Tuning a minibinder against a bacterial protein

The target was the bacterial protein listed as dTDP-3-amino-3,4,6-trideoxy-alpha-D-glucopyranose, or possibly one domain of it.

Target sequence: MHKPHTQVSAPSPWIQRWSHLIPSGTSVLDVACGSGRHLEWFARLGCKVTGVDRDLSGARQLVPLARLIEADIENGPWPLARDGASEPEMFDAVVVTNYLWRPLMGTLLASLAPGGVLLYETFAAGNETVGRPARPDFLLKNGELLDMCKDLHIVAYENGFVDQPDRFVQRIAALRNFTPSAHSDAPARYAL

Starting minibinder sequence: MLLEEKKVSDKITLRLVDMGDFYVVAVSYKGKNGIENMVPFYAKDGKVLSDSGPLASYGLQEAPVDPDTKAKFKEEAQKFFDEVRARA

Modelled complex:
Amino acid sequence: MHKPHTQVSAPSPWIQRWSHLIPSGTSVLDVACGSGRHLEWFARLGCKVTGVDRDLSGARQLVPLARLIEADIENGPWPLARDGASEPEMFDAVVVTNYLWRPLMGTLLASLAPGGVLLYETFAAGNETVGRPARPDFLLKNGELLDMCKDLHIVAYENGFVDQPDRFVQRIAALRNFTPSAHSDAPARYAL
Amino acid sequence: MLLEEKKVSDKITLRLVDMGDFYVVAVSYKGKNGIENMVPFYAKDGKVLSDSGPLASYGLQEAPVDPDTKAKFKEEAQKFFDEVRARA
Repeated sequence: MHKPHTQVSAPSPWIQRWSHLIPSGTSVLDVACGSGRHLEWFARLGCKVTGVDRDLSGARQLVPLARLIEADIENGPWPLARDGASEPEMFDAVVVTNYLWRPLMGTLLASLAPGGVLLYETFAAGNETVGRPARPDFLLKNGELLDMCKDLHIVAYENGFVDQPDRFVQRIAALRNFTPSAHSDAPARYAL
Repeated sequence: MLLEEKKVSDKITLRLVDMGDFYVVAVSYKGKNGIENMVPFYAKDGKVLSDSGPLASYGLQEAPVDPDTKAKFKEEAQKFFDEVRARA
């Protein structure tokens, strides 16, 4: 038998920090999942993981049992559309790291089920002074994730600089409000 | 951990995955929309099993497939499991 050569890439500290908002057994979509480090993270937490990327060669090795969808989401239809409907398949969490394609933002929001969590982290303006990506179309503008999530409940937001390596980033954790047929007198308690 | 992969046709790929205490043989296939789907089979003690109950606690997603097709996938999964085990 071929021996495993798996090195577990660490999930982003941001994703780890807010994972408690995403219960075991729930569905998680990782958009532009790359090597699948976050798919593997949520799979180990007992989540039902789906990944979308143009190149699944790494994810196929790291998370062979994840639902993996090869797609060019910048140059084709959204691959997770509901059959015969205009709306996408919904997930209890949507995770996006190190990826920015602004025409997709509406689809990402529409992919959140009621009560669903968006975790989004990517490079921001200023990063061109310290590394890659440097092109403006790959860099979030000041406050852009807040603007994207204006109709969500925002749990956490960061817009600044981190080192090791040096980078400018924006990060958000936000939830689509649950729309129950019944209501509560008390506000939701989203733990920090 | 992925142990072995075999492309059976242009549309069907088999994967053997080591889960530690058991194996999964996953049959991946391309549907009519070109999107890859997966049917995972629980495998232990040299046998690929029809009952996916043990997989539920691992959050595995099974694509819907008619019973006749699933039975054919199980046969292919068993053959693949046997082939890999014979080489070990």

All structures described here, and all gains, losses and ties in binding, were computed rather than measured.

1. L3I: no real change in predicted binding. Neither leucine nor isoleucine at this position in the binder's first strand kept up any contact with the target, so the swap had little obvious means of mattering. The starting sequence remained the working design.

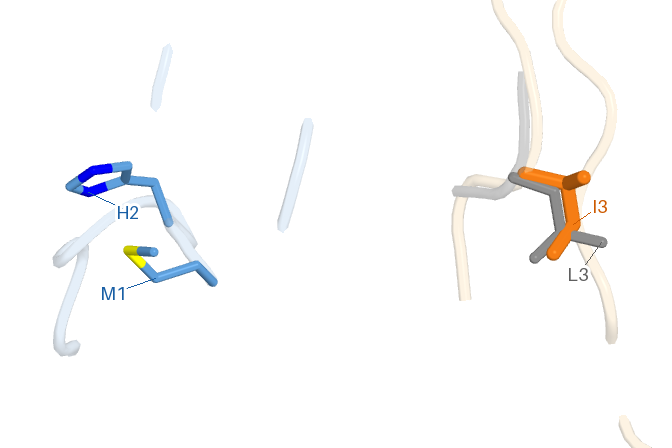
L3I with target Met1 and His2, showing the old side chain in gray, the new one in orange and target residues in blue. Each close-up shows one of several predicted models, with close polar atoms joined by dashes; some don't hold up in repeat predictions, and the text doesn't count them.

2. Should the binder carry G59E and V65D, its affinity was predicted to fall steeply. Binder Gly59 had sat in a loop grazing target Gly46, Cys47 and Lys48, while binder Val65, also in a loop, had made no lasting contact. The mutant could not be placed reliably on the target, so its contacts offered no explanation, and neither new acid could be blamed alone. Both mutations were dropped.

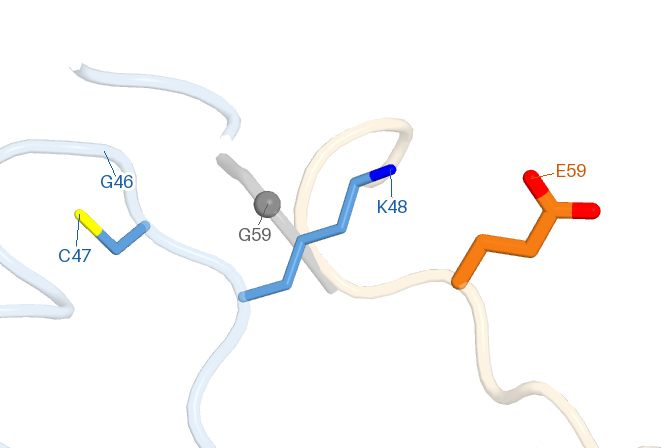
G59E laid onto the earlier design's pose, with target Gly46, Cys47 and Lys48.

3. Consider Y29M, which improved predicted binding. Position 29, in the binder's third strand, had no consistent target contact as either tyrosine or methionine. Nearby, however, binder Lys32 gained a salt bridge with target Asp83. The benefit may have been indirect, with the flexible methionine letting this stretch of chain settle differently. This mutant became the working design.

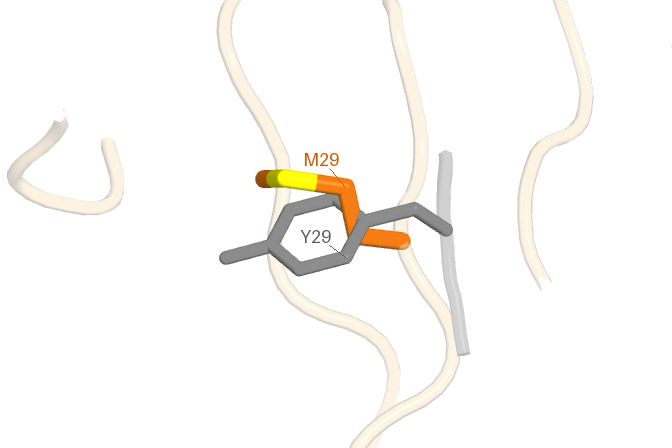
Y29M, with no target residue close enough to be drawn.

4. I35A: about the same computed binding. In the binder's fourth strand, Ile35 had rested against target Ile69, and alanine still did so. A methyl group was apparently enough for this nonpolar contact. With no clear gain, the working design kept Ile35.

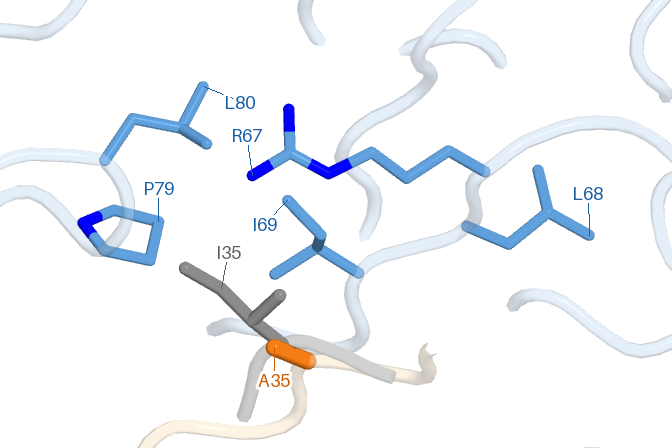
I35A with target Arg67, Leu68, Ile69, Pro79 and Leu80.

5. With R15K and G59N, the binder's affinity was expected to rise. Arg15, in its second strand, had pressed against target Arg60, putting positive charges together; lysine left that pairing and only brushed target Pro64. Binder Gly59 had skimmed target Lys48, whereas asparagine packed against it and hydrogen-bonded to the backbone of target Gly46. Binder Glu36 also gained a backbone-to-backbone hydrogen bond with target Leu68. Less repulsion, added bonding or both could have helped, and the two mutations entered the working design together.

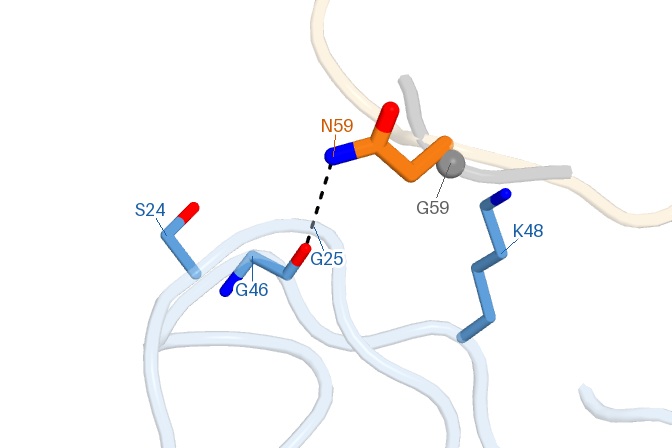
G59N with target Ser24, Gly25, Gly46 and Lys48.

6. Consider N33L, which worsened modelled binding. Asn33, in a binder loop, had leaned on target Pro79, and leucine did the same, so the contacts did not explain the loss. The site may have favored a polar amide, which can form hydrogen bonds that a leucine side chain cannot. The mutation was set aside.

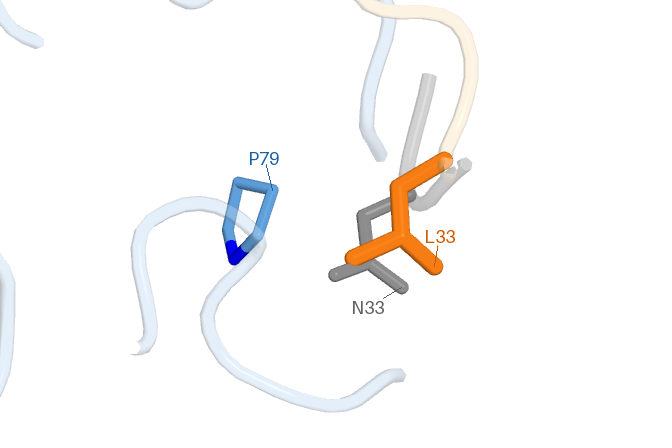
N33L with target Pro79.

7. N33D: a worse binder in the prediction. Aspartate lost the contact with target Pro79. Also gone were the backbone hydrogen bond from binder Gly34 to target Glu70, the packing of binder Ile35 against target Ile69, and the salt bridge from binder Glu36 to target Arg60. Aspartate resembles asparagine in shape but is charged and lacks its side-chain hydrogen-bond donor. Together with the leucine result, this suggested that the neutral amide mattered, and Asn33 stayed.

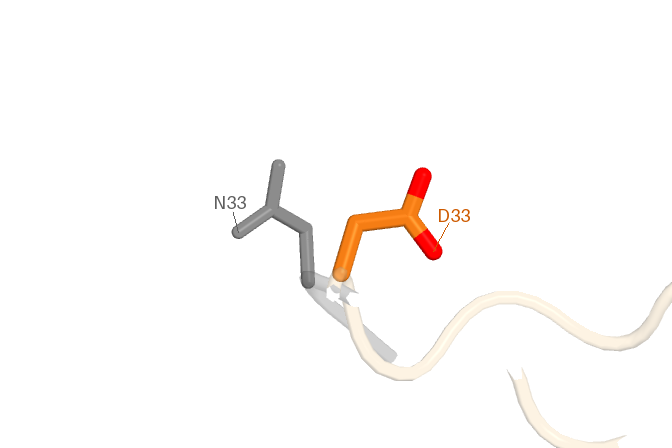
N33D with the old binder laid onto the new pose and no target residue near enough to draw.

8. Should the binder carry E36Y and L60E, its affinity was predicted to drop sharply. Glu36, in its fourth strand, had formed a salt bridge with target Arg60 and a backbone bond with target Leu68; tyrosine only grazed target Arg67 and Leu68. Binder loop residue Leu60 had covered target Leu65, whereas glutamate lay against target Lys48. Binder Tyr58 now met that leucine, but contacts with target Pro79, Glu70 and Gly46 disappeared. Losing either the charge pair or the nonpolar side chain could have been costly, and neither mutation was kept.

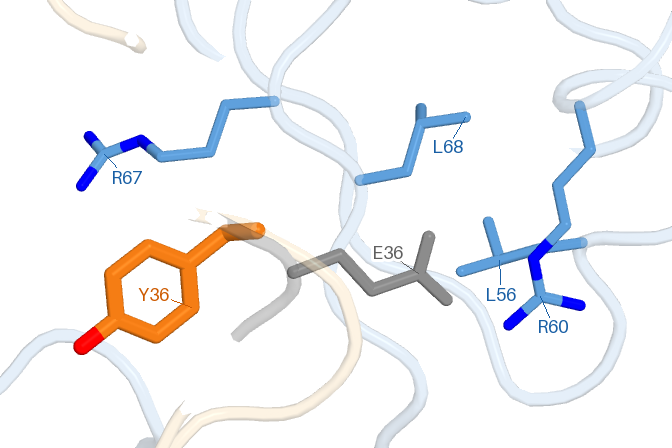
E36Y with target Leu56, Arg60, Arg67 and Leu68.

9. Consider N33D with E36Y, a pair that greatly worsened computed binding. Binder Asp33 left target Pro79 for faint contact with target Arg67 and Ile69, and binder Tyr36 kept none of the glutamate's interactions. Hydrogen bonds from binder Gly34 to target Glu70 and from binder Gln61 to target Thr50 were also lost. The decline exceeded that of N33D alone, suggesting that replacing Glu36 added harm of its own. The working design was unchanged.

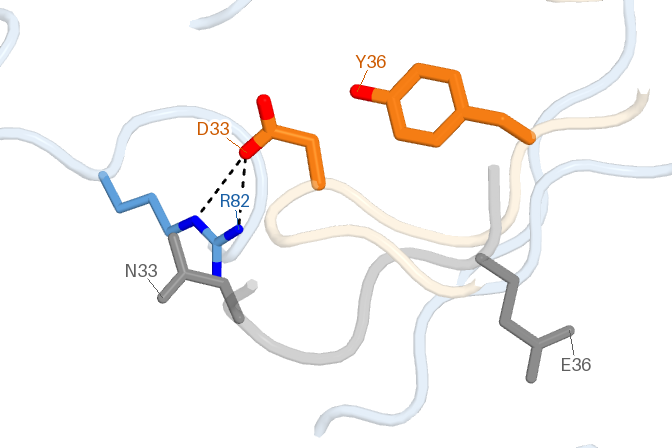
E36Y and N33D with target Arg82, the old binder laid onto the new pose.

10. V17L: a far worse binder by prediction. Val17, in the binder's second strand, had nestled against target Pro64 and Leu65. With leucine, no dependable binding arrangement emerged, so there were no new contacts to interpret. A snug site might not have accommodated the longer side chain, or the strand might have favored valine's beta branching. Valine was retained.

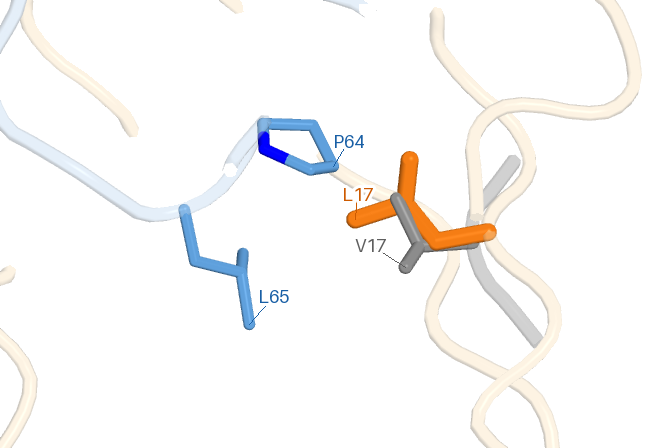
V17L with target Pro64 and Leu65.

11. With I35T, the binder's affinity was expected to fall. Threonine no longer packed against target Ile69. On either side, binder Gly34 and Glu36 lost their backbone bonds to target Glu70 and Leu68, and the salt bridge to target Arg60 broke. Since the smaller alanine had been tolerated, the likelier problem was a polar hydroxyl at a nonpolar contact. The mutant was discarded.

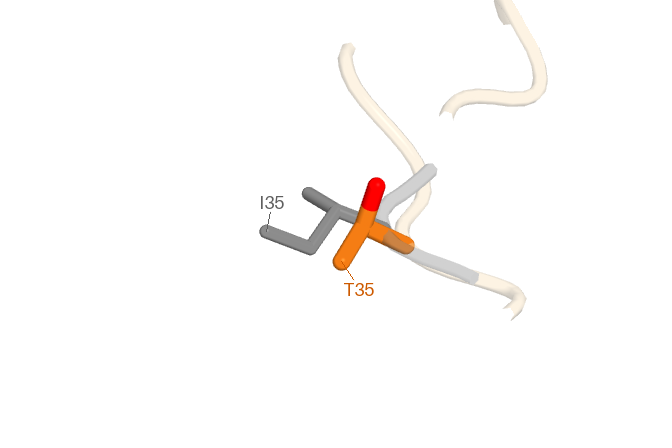
I35T with the old binder laid onto the new pose and no target residue within drawing range.

12. Consider I35A with P40F, which together improved predicted binding. Both lay in the binder's fourth strand. Alanine reduced the packing against target Ile69 to a light touch there and on target Leu68. Proline had made no regular contact, but phenylalanine reached target Leu65. Because I35A had been neutral in an earlier background, P40F was the likelier source of the gain, perhaps through added hydrophobic packing or the removal of proline from a strand. Both mutations joined the working design.

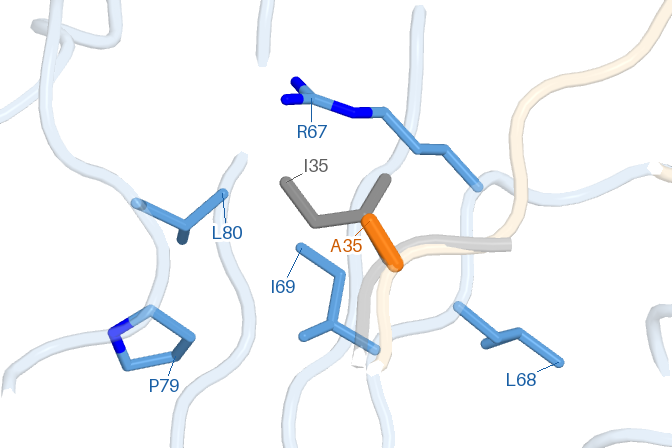
I35A shown with target Arg67, Leu68, Ile69, Pro79 and Leu80.

13. G31A: a better binder, as modelled. Neither residue at this site in the binder's third strand engaged the target consistently. Its neighbor Lys30 gained a salt bridge with target Glu70, though it also approached the positive target Arg60, and binder Glu36 came near the negative target Glu70. Alanine restricts the backbone more than glycine and may have steadied this segment, with a benefit that outweighed the repulsions. The mutation was carried forward.

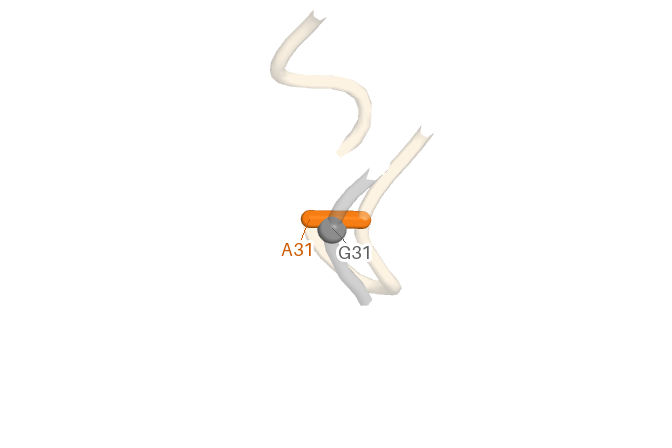
G31A, with no target residue close enough to appear.

14. Should the binder carry A35M, its affinity was predicted to hold roughly steady. In the working design, Ala35 rested against target Ile69. Methionine kept that contact and extended to target Arg67, while binder Lys30 gained packing against target Glu70. The position seemed to accept nonpolar side chains of various sizes without rewarding bulk. Alanine stayed.

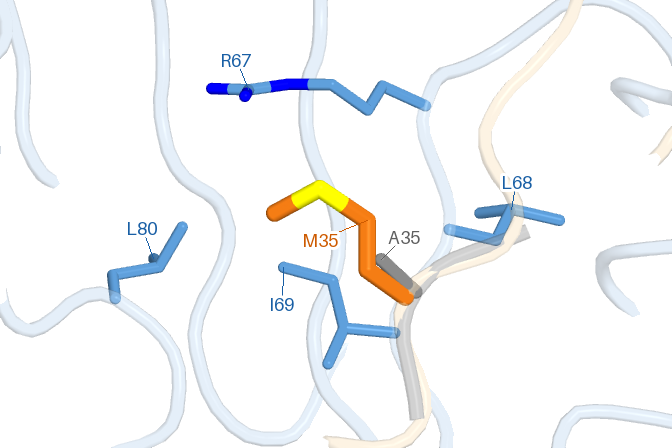
A35M with target Arg67, Leu68, Ile69 and Leu80.

15. Consider L2F, which left computed binding about where it was. Leu2, in the binder's first strand, had lain against target Pro64, and phenylalanine met both that residue and target Gln61. Laying a ring against a polar glutamine may have added little useful hydrophobic burial. The working design kept leucine.

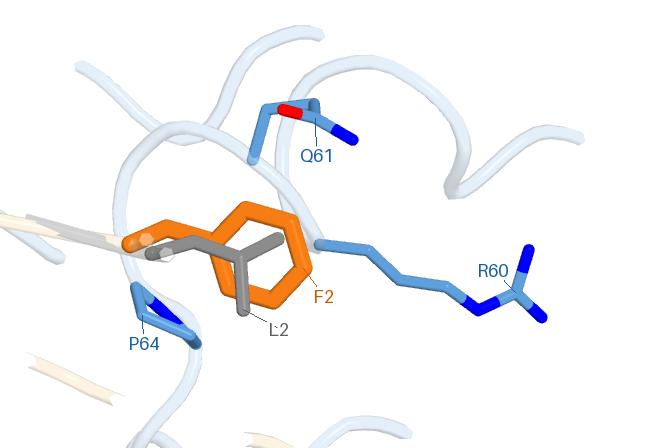
L2F with target Arg60, Gln61 and Pro64.

16. V17A: a much worse binder in the prediction. Alanine still reached target Leu65 but lost target Pro64. Binder Met1 gained packing against target Leu62, binder Leu2 formed a backbone bond with target Gln61, and binder Glu36 no longer sat near target Glu70, yet these changes did not compensate. With both a larger and a smaller side chain faring badly, the site appeared to need valine's particular shape. Val17 was kept.

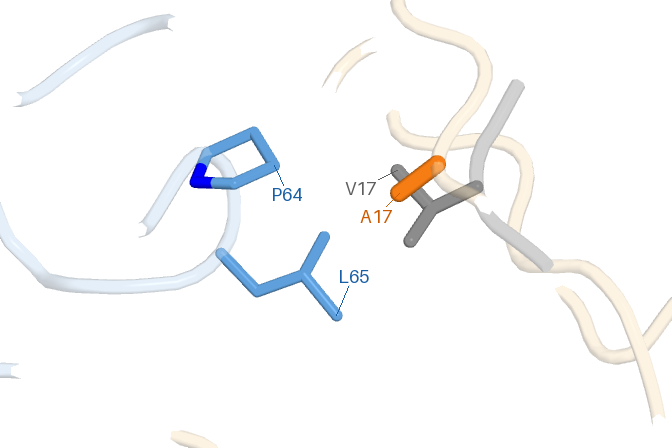
V17A with target Pro64 and Leu65.

17. With M38L and Q61P, the binder's affinity was expected to fall a long way. Met38, in its fourth strand, had packed against target Leu65, whereas leucine met target Arg67. Binder loop residue Gln61 had lain against target Lys48 and Arg67 and hydrogen-bonded to the backbone of target Val49; proline, which cannot donate such a bond, kept only the arginine contact. The binder shifted, its Glu36 making new hydrogen bonds to target Arg67 and Leu68 while its Lys30 and Gly34 lost their links to target Glu70. Either mutation could have been responsible, and both were rejected.

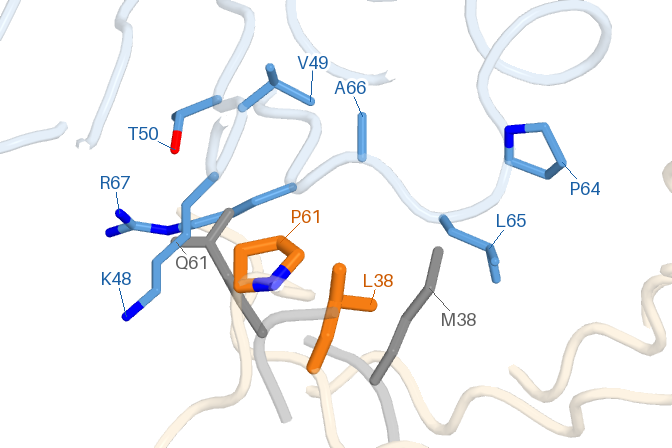
Q61P and M38L with target Lys48, Val49, Thr50 and Pro64 through Arg67.

18. Consider F40V, which worsened modelled binding. Binder Phe40 had packed against target Leu65, which valine scarcely reached. Valine suits strands well, so this comparison suggested that phenylalanine's reach mattered beyond any benefit from replacing proline. Phe40 remained.

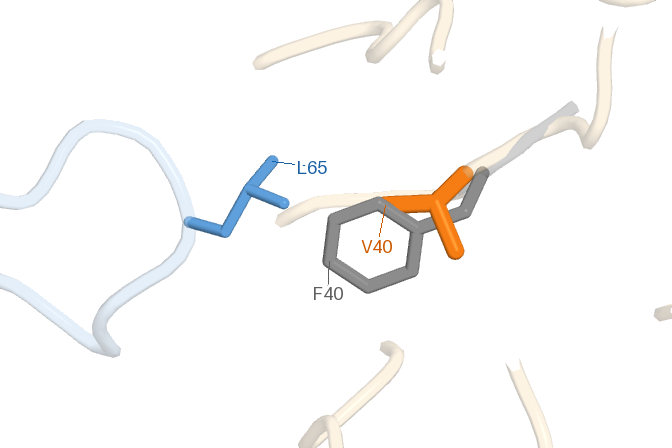
F40V with target Leu65.

The best design overall was mutant 13, which carried R15K, Y29M, G31A, I35A, P40F and G59N. It was predicted to bind far better than the starting design, and its interface was modelled with confidence.

Final sequence: MLLEEKKVSDKITLKLVDMGDFYVVAVSMKAKNGAENMVFFYAKDGKVLSDSGPLASYNLQEAPVDPDTKAKFKEEAQKFFDEVRARA

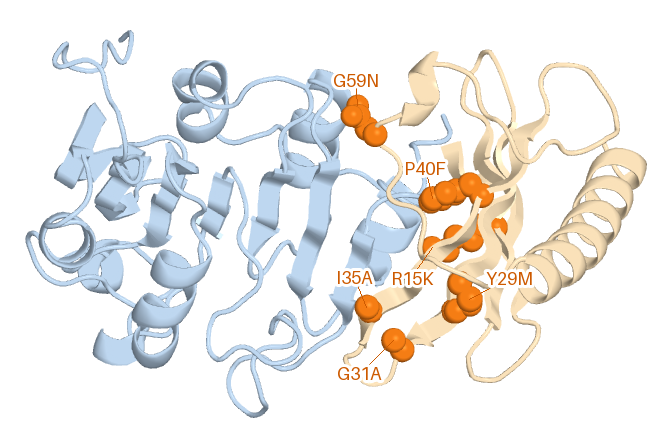
The whole final complex, with the target pale blue, the binder pale orange and side chains that differ from the start as orange spheres.

The predictions favored a binder that surrounded target Pro64 and Leu65 with nonpolar side chains. Binder Leu2 and Val17 met the proline, while binder Val17, Met19, Val24, Met38, Phe40 and Leu60 covered the leucine. Position 17 preferred valine to a larger or smaller residue, and position 40 did best with a large aromatic one. Positions 19 and 24 were never varied, and 38 and 60 changed only alongside other mutations.

They also favored backbone pairing of binder Gly34 and Glu36 with target Glu70 and Leu68. Along this stretch of the binder, the preferred residues were asparagine at 33, hydrogen-bonded to the backbone of target Pro79; a nonpolar residue at 35, against target Ile69; and glutamate at 36, paired with target Arg60. Binder Lys30 added a salt bridge to target Glu70, and binder Lys15 and Gln61 bonded to the backbones of target Pro64 and Val49. Binder Met29 and Ala31 seemed to help indirectly.

The predictions argued against resizing binder Val17, shrinking Phe40, replacing Asn33 with leucine or aspartate, and putting threonine at 35. They also disfavored the paired mutations that removed Glu36, placed acids at 59 and 65, or combined Leu38 with Pro61. Extra bulk at binder positions 2 and 35 widened contact without improving predicted binding.